The target was RNA polymerase subunit sigma-24 from Microbacteriaceae.

Target sequence: MKRAEREDRLEAVIRATASDLLAYLERRIDPRADAADVLSEALIVAWKKASRLPSDDVAARMWLFAITRNTLLNARRATSRRNDATSRLRVELSLVSAADDPDNVLAVRDAVNNLPLEMRELVELVHWEGFSIAEAASITSVSPSTARSRYSAAKAKLRRALTTEVENSPT

Starting minibinder sequence: SYEEEYKELENIYNELSDVVNSDDEDKKRKAGYLYLKFIYVFMDVYKKYGEEFKEELLKLREDARKVMRKLI

In silico complex, binder last:
């Protein structure tokens, strides 16, 4: 593939995927305003790795999600090690919070947010981003059998949370 | 108008070029944001005006790509 053709395709994949990537990041970064910074970093990484862009459209989308996820994980480690004071200042300056869905959609979102991180990530990749379980396994670098097991466990936890008002609290 | 939309695109390009040529510690992060914005605005402008203004638009896109290649 010629450089110009690769760049054309990279830009098309970015444009087709960026809003989904931003939404994915916004659900995982507090303050939400920092999601654009992480996305910007991920796109620079994608540009540097443009020679590795898969030719298949589904694979290219998966590739860009994998880059974005790795960038997010690196940013979280850096933020965790740095002082929280900067993060709190950004939260103060970001005055708007627009989660406004007071029906059954809100209950489902809350239940998903309460899942263990690795289960939550799989549920979100499958149901919000539209990947198969096998594709989500590839994005998160786990075996397909591990992904299926986590997804099954996640569904069980969601069913319990959404059908039971008060659960016994196993310790 | 084309003139207004081209000016918006040119302004994004100029900001991108300025950032990449600066000593800013955050230049990679800022460049990524500006390039994403450029891609979105470019696609919209090209869809509307690409038949008539193809040469000018593709030249500006190539200039933006050159700036991005410089960043690596």
């Amino acid at each position: 593939m010629k450089r110009a053709e690769r760049e054309d395709r990279l830009e098309a994949v970015i444009r087709a995927t960026a809003s989904d990537l931003l939404a994915y990041l916004e659900r995982r970064i507090d303050p939400r305003a920092d999601a654009a910074d992480v996305l910007s970093e991920a796109l620079i990484v994608a540009w540097k790795k443009a020679s590795r862009l898969p030719s298949d459209d589904v694979a290219a989308r998966m590739w860009l999600f994998a880059i974005t996820r790795n960038t997010l994980l690196n940013a979280r480690r850096a933020t965790s090690r740095r002082n929280d004071a900067t993060s709190r200042l950004r939260v103060e300056l970001s005055l708007v919070s627009a989660a406004d869905d007071p029906d059954n959609v809100l209950a489902v979102r809350d239940a998903v947010n309460n899942l263990p991180l690795e289960m939550r990530e799989l549920v979100e990749l499958v149901h919000w981003e539209g990947f198969s379980i096998a594709e989500a396994a590839s994005i998160t670098s786990v075996s397909p059998s591990t992904a299926r097991s986590r997804y099954s466990a996640a569904k069980a936890k969601l069913r319990r949370a959404l059908t039971t008002e008060v659960e016994n609290s196993p310790t | 108008s084309y003139e207004e939309e081209y000016k918006e695109l040119e302004n994004i390009y100029n900001e991108l070029s300025d950032v990449v040529n600066s000593d800013d510690e955050d230049k990679k992060r800022k460049a990524g944001y500006l390039y994403l914005k450029f891609i979105y605005v470019f696609m919209d402008v090209y869809k509307k005006y690409g038949e008539e203004f193809k040469e000018e638009l593709l030249k500006l896109r190539e200039d933006a790509r050159k700036v991005m290649r410089k960043l690596i």

All structures here were computed, and each change in binding reflects how a prediction model scored the interface, with nothing measured.

The first mutant, L36Q, was predicted to weaken binding. In the starting design, Leu36 on the binder's second helix rested against the target's Leu39 and Leu43. The glutamine mutant could not be placed reliably, but a polar amide was probably a poor partner for those two hydrophobic side chains.

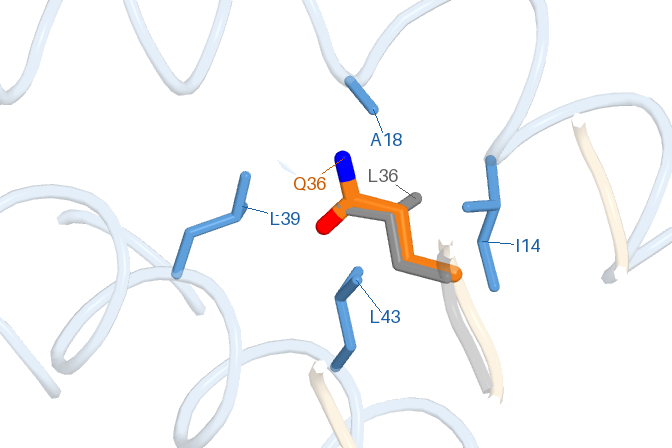
L36Q beside target Ile14, Ala18, Leu39 and Leu43, with the old side chain in gray, the new one in orange and target residues in blue. Dashes in these pictures mark polar contacts in a single prediction; only those that persist from model to model count as bonds in the text.

R61H, further along the same helix, ranked about level with the start, which remained the working design. The binder's Arg61 had formed a salt bridge with target Asp8, whereas histidine lay against target Glu11 and hydrogen-bonded to it. One contact with an acidic residue appeared to make up for the other.

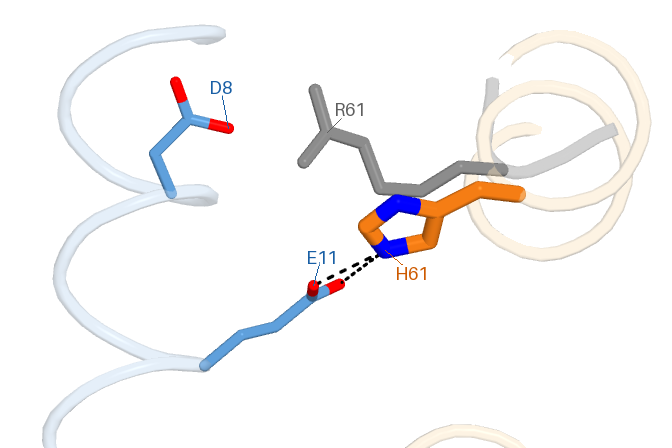
R61H with target Asp8 and Glu11.

R69F ranked lower than the working design. Near the end of the binder's second helix, Arg69 had paired with target Glu7 and leaned against target Arg3, despite their shared positive charge. The mutant's position on the target was uncertain, though phenylalanine's inability to form a polar bond with Glu7 was a plausible cause of the drop.

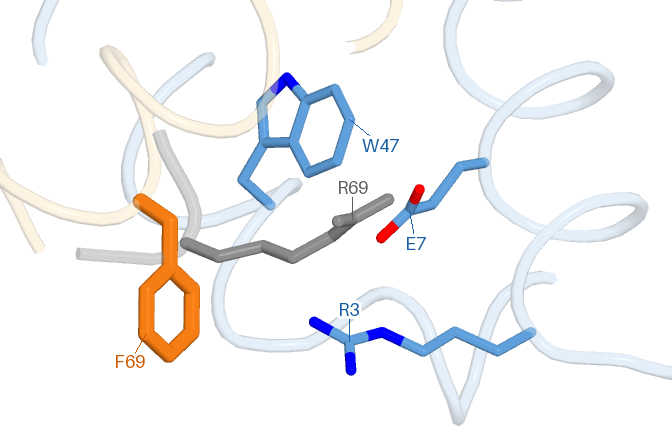
R69F with target Arg3, Glu7 and Trp47.

R69Y left predicted binding essentially unchanged and was not adopted. Tyrosine settled against the target's Arg3, Glu7 and Trp47, and a hydrogen bond to Glu7 replaced the salt bridge. Since tyrosine differs from phenylalanine only by a hydroxyl, a ring seemed acceptable here provided it could still bond to the glutamate.

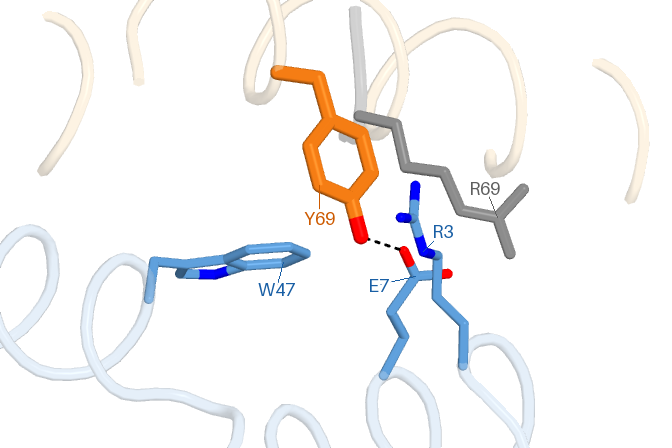
R69Y with target Arg3, Glu7 and Trp47.

The R61N mutant was expected to be a weaker binder. It gave up the arginine that bridged to target Asp8, and no dependable arrangement of the complex emerged. Asparagine may have been too short to engage the target's acidic residues as arginine and histidine had.

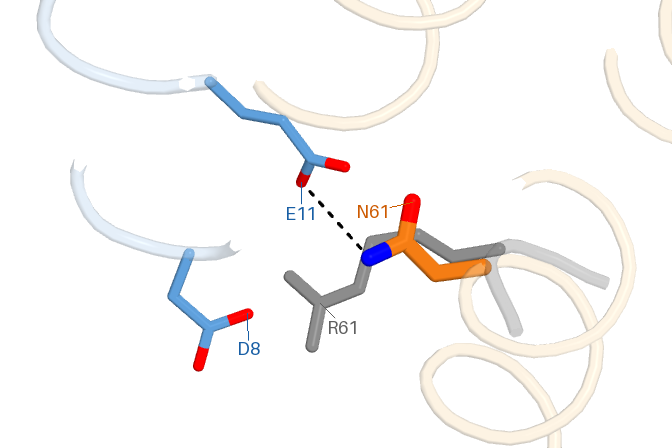
R61N with target Asp8 and Glu11.

K28Y made no real difference to the ranking, so the working design stayed as it was. Lys28, early in the binder's second helix, had sat close to another positive charge, target Lys48. Tyrosine removed that pairing but only grazed target Ile44 and Lys48, suggesting that relieving the repulsion was not enough by itself.

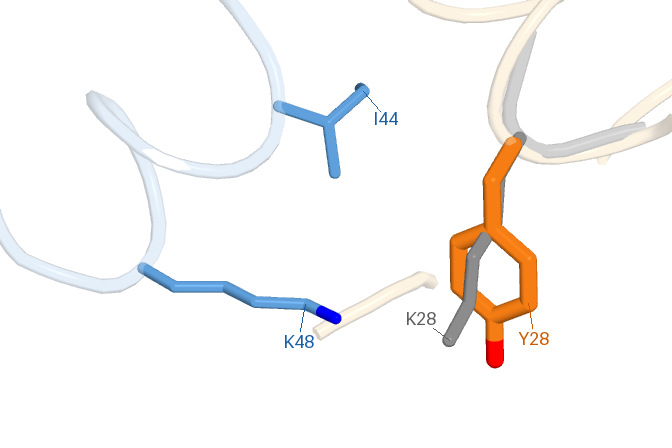
K28Y with target Ile44 and Lys48.

L36F was inferior by the score. Phenylalanine kept leucine's contact with target Leu43 but exchanged target Leu39 for Ala18, and the binder's Tyr40 lost its hydrogen bond to the backbone of target Arg15. The bulkier ring may have disturbed the fit nearby. Taken with the glutamine result, this suggested that both shape and hydrophobicity mattered at position 36.

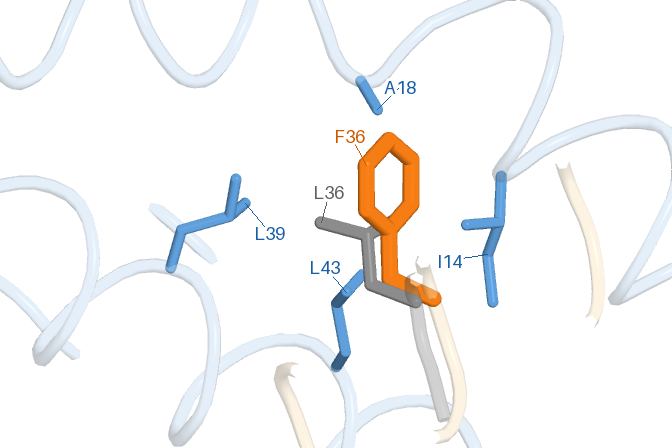
L36F with target Ile14, Ala18, Leu39 and Leu43.

K28D was predicted to strengthen binding greatly, and it became the working design. Where lysine had faced a like charge, aspartate formed a salt bridge with target Lys48 and nestled against target Ile44. Elsewhere, the binder's Met68 gained a backbone hydrogen bond to target Trp47. Because neutral tyrosine had not helped, the benefit probably came from turning repulsion into attraction.

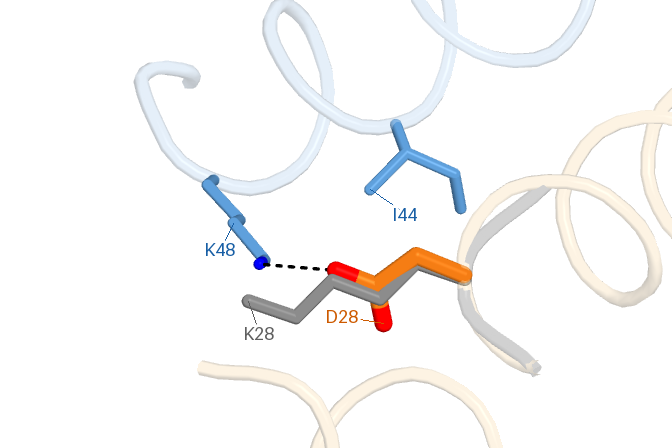
K28D with target Ile44 and Lys48, the old binder overlaid on the new pose.

R65L, made on top of K28D, ranked far worse. The binder's Arg65, late in the second helix, had bridged to both Asp8 and Glu11 of the target while lying against its Glu7 and Trp47. Leucine retained only the Trp47 contact. Binder Tyr35 also lost its hold on target Glu11, and binder Asp44 its salt bridge to target Arg15. A new bridge from binder Arg61 to Glu11 was evidently too little compensation for removing a positive charge from this acidic patch.

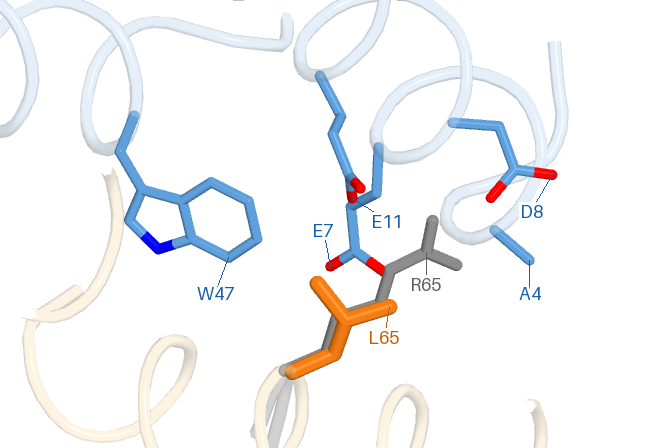
R65L with target Ala4, Glu7, Asp8, Glu11 and Trp47.

M68L, near the binder's C-terminus, was predicted to weaken binding. Leucine still touched target Trp47, as methionine had, but the backbone hydrogen bond to that residue disappeared. Both amino acids have the same backbone, so the effect was presumably indirect: flexible methionine may have let the helix sit against the tryptophan in a way that branched leucine did not.

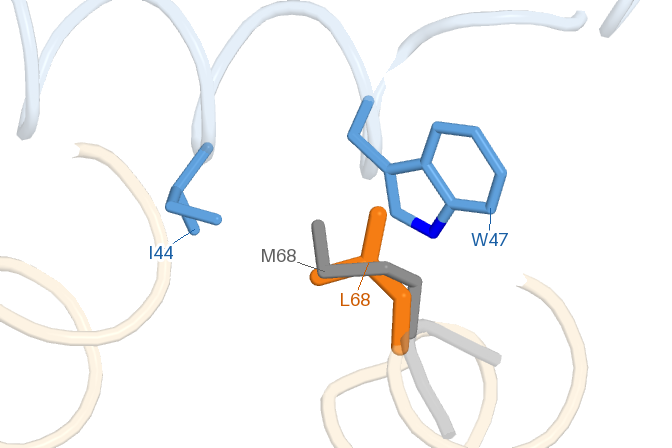
M68L with target Ile44 and Trp47.

The R65E mutant was expected to be a much weaker binder than the working design. Its modelled complex was too uncertain to read contacts from. However, the substitution put a negative charge where arginine had met target Glu7, Asp8 and Glu11, making repulsion a likely explanation.

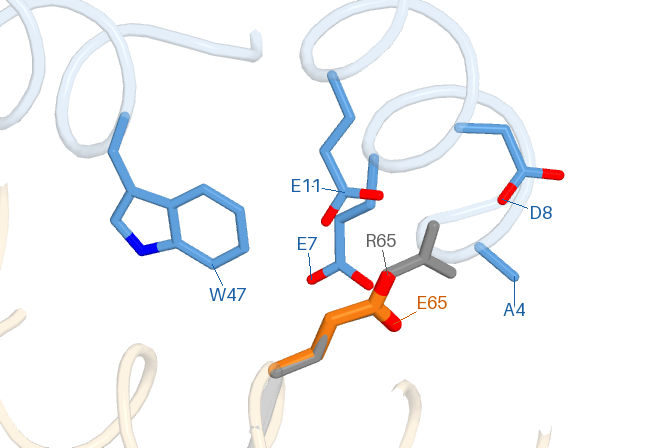
R65E with target Ala4, Glu7, Asp8, Glu11 and Trp47, the mutant overlaid on the earlier design's pose.

D44Q ranked higher and was carried forward, making the working design K28D/D44Q. Asp44, midway along the binder's second helix, had formed a salt bridge with target Arg15, while glutamine made no consistent contact with the target. The contacts did not explain this gain, but the salt bridge was dispensable in the prediction.

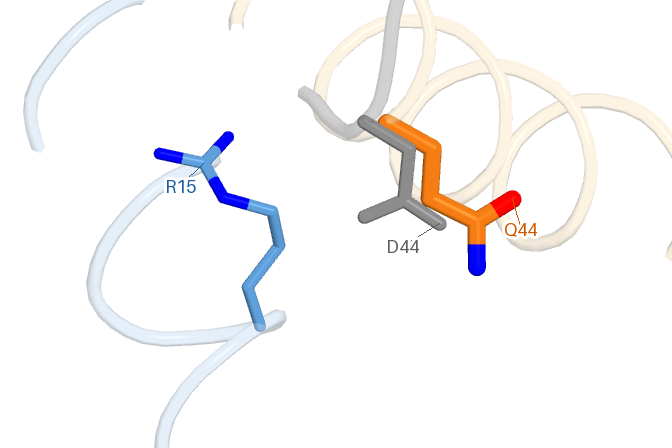
D44Q with target Arg15.

Y35W was superior by the score and joined the working design. Tyr35, on the binder's second helix, had hydrogen-bonded to target Glu11 and touched both that residue and target Trp47. Tryptophan let go of Glu11 and spread across the target's Leu10, Ile14, Leu43 and Trp47. Covering this hydrophobic cluster with a larger ring seemed to be worth more than the lost hydrogen bond.

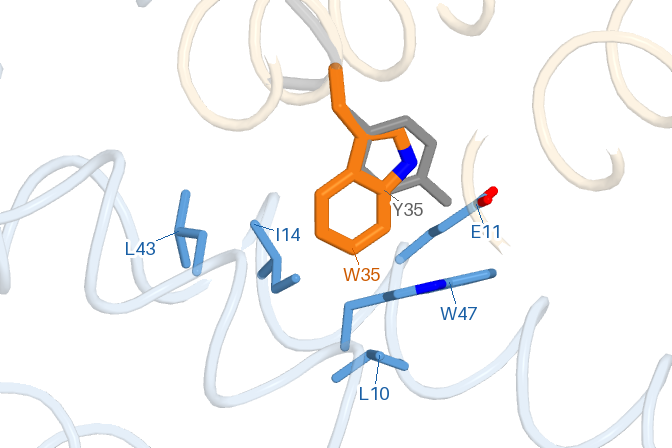
Y35W with target Leu10, Glu11, Ile14, Leu43 and Trp47, the old binder overlaid on the new pose.

R69K ranked far below the K28D/Y35W/D44Q working design. Lysine preserved the salt bridge to target Glu7 and stayed near the positive charge of target Arg3, but no longer packed against that residue. The binder's Leu36 meanwhile picked up a contact with target Ala18. Arginine and tyrosine had each offered Arg3 a packing partner while bonding to Glu7, so the position may have needed both features, although the contacts hardly accounted for so large a drop.

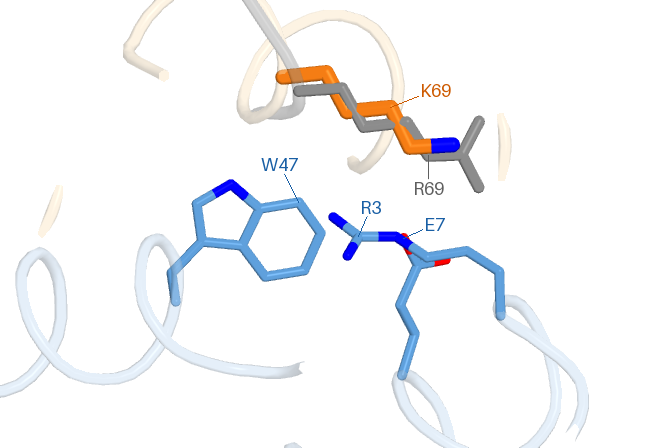
R69K with target Arg3, Glu7 and Trp47.

R65H was predicted to weaken binding sharply. Histidine lay against target Glu7, Glu11 and Trp47 and hydrogen-bonded to Glu11, but arginine's salt bridges to Asp8 and Glu11 were gone. The binder's Arg61 again formed a bridge to Glu11 without rescuing the result. Being shorter and mostly uncharged, histidine probably could not satisfy this acidic patch.

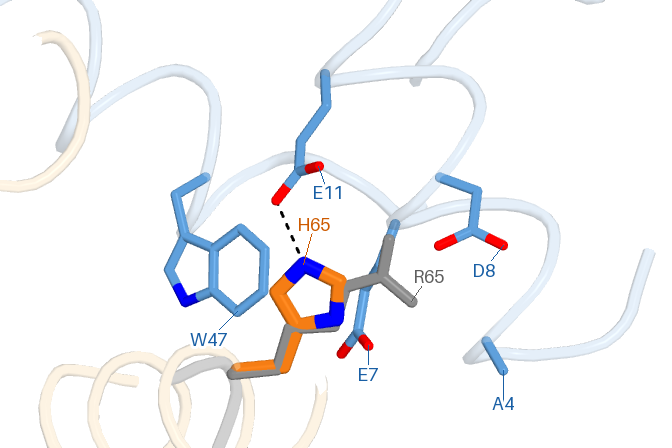
R65H with target Ala4, Glu7, Asp8, Glu11 and Trp47.

The best design overall was K28D/Y35W/D44Q, which ranked far better than the start and had a confidently predicted interface.

Final sequence: SYEEEYKELENIYNELSDVVNSDDEDKDRKAGYLWLKFIYVFMQVYKKYGEEFKEELLKLREDARKVMRKLI

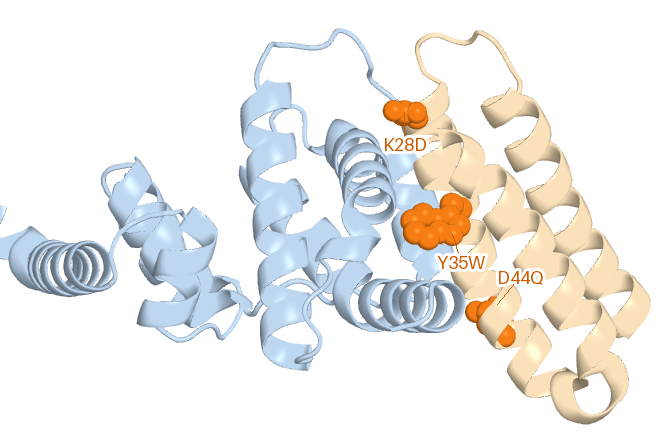
The whole final complex, with the target in pale blue, the binder in pale orange and the K28D/Y35W/D44Q side chains as orange spheres.

Against this target, the predictions favored a binder whose second helix combined hydrophobic packing with well-matched charges. At binder position 28, they preferred aspartate opposite target Lys48 to either lysine or tyrosine. For the target's hydrophobic surface around Leu43, they favored tryptophan at 35 and leucine at 36, where a polar amide and a bulky ring both fared worse. Binder Arg29, Tyr33, Lys37, Ile39, Tyr40, Met43 and Ile72 also contacted the target in the final model, but were never varied.

At the target's acidic patch of Glu7, Asp8 and Glu11, the clearest preference was for arginine at binder position 65, where every replacement tried ranked far lower. Position 61 tolerated arginine or histidine but not asparagine. Position 69 accepted arginine or tyrosine, which could both pack and form a polar bond, while phenylalanine and lysine were choices to avoid. Methionine was preferred to leucine at 68, against target Trp47, and glutamine to aspartate at 44, even at the cost of a salt bridge.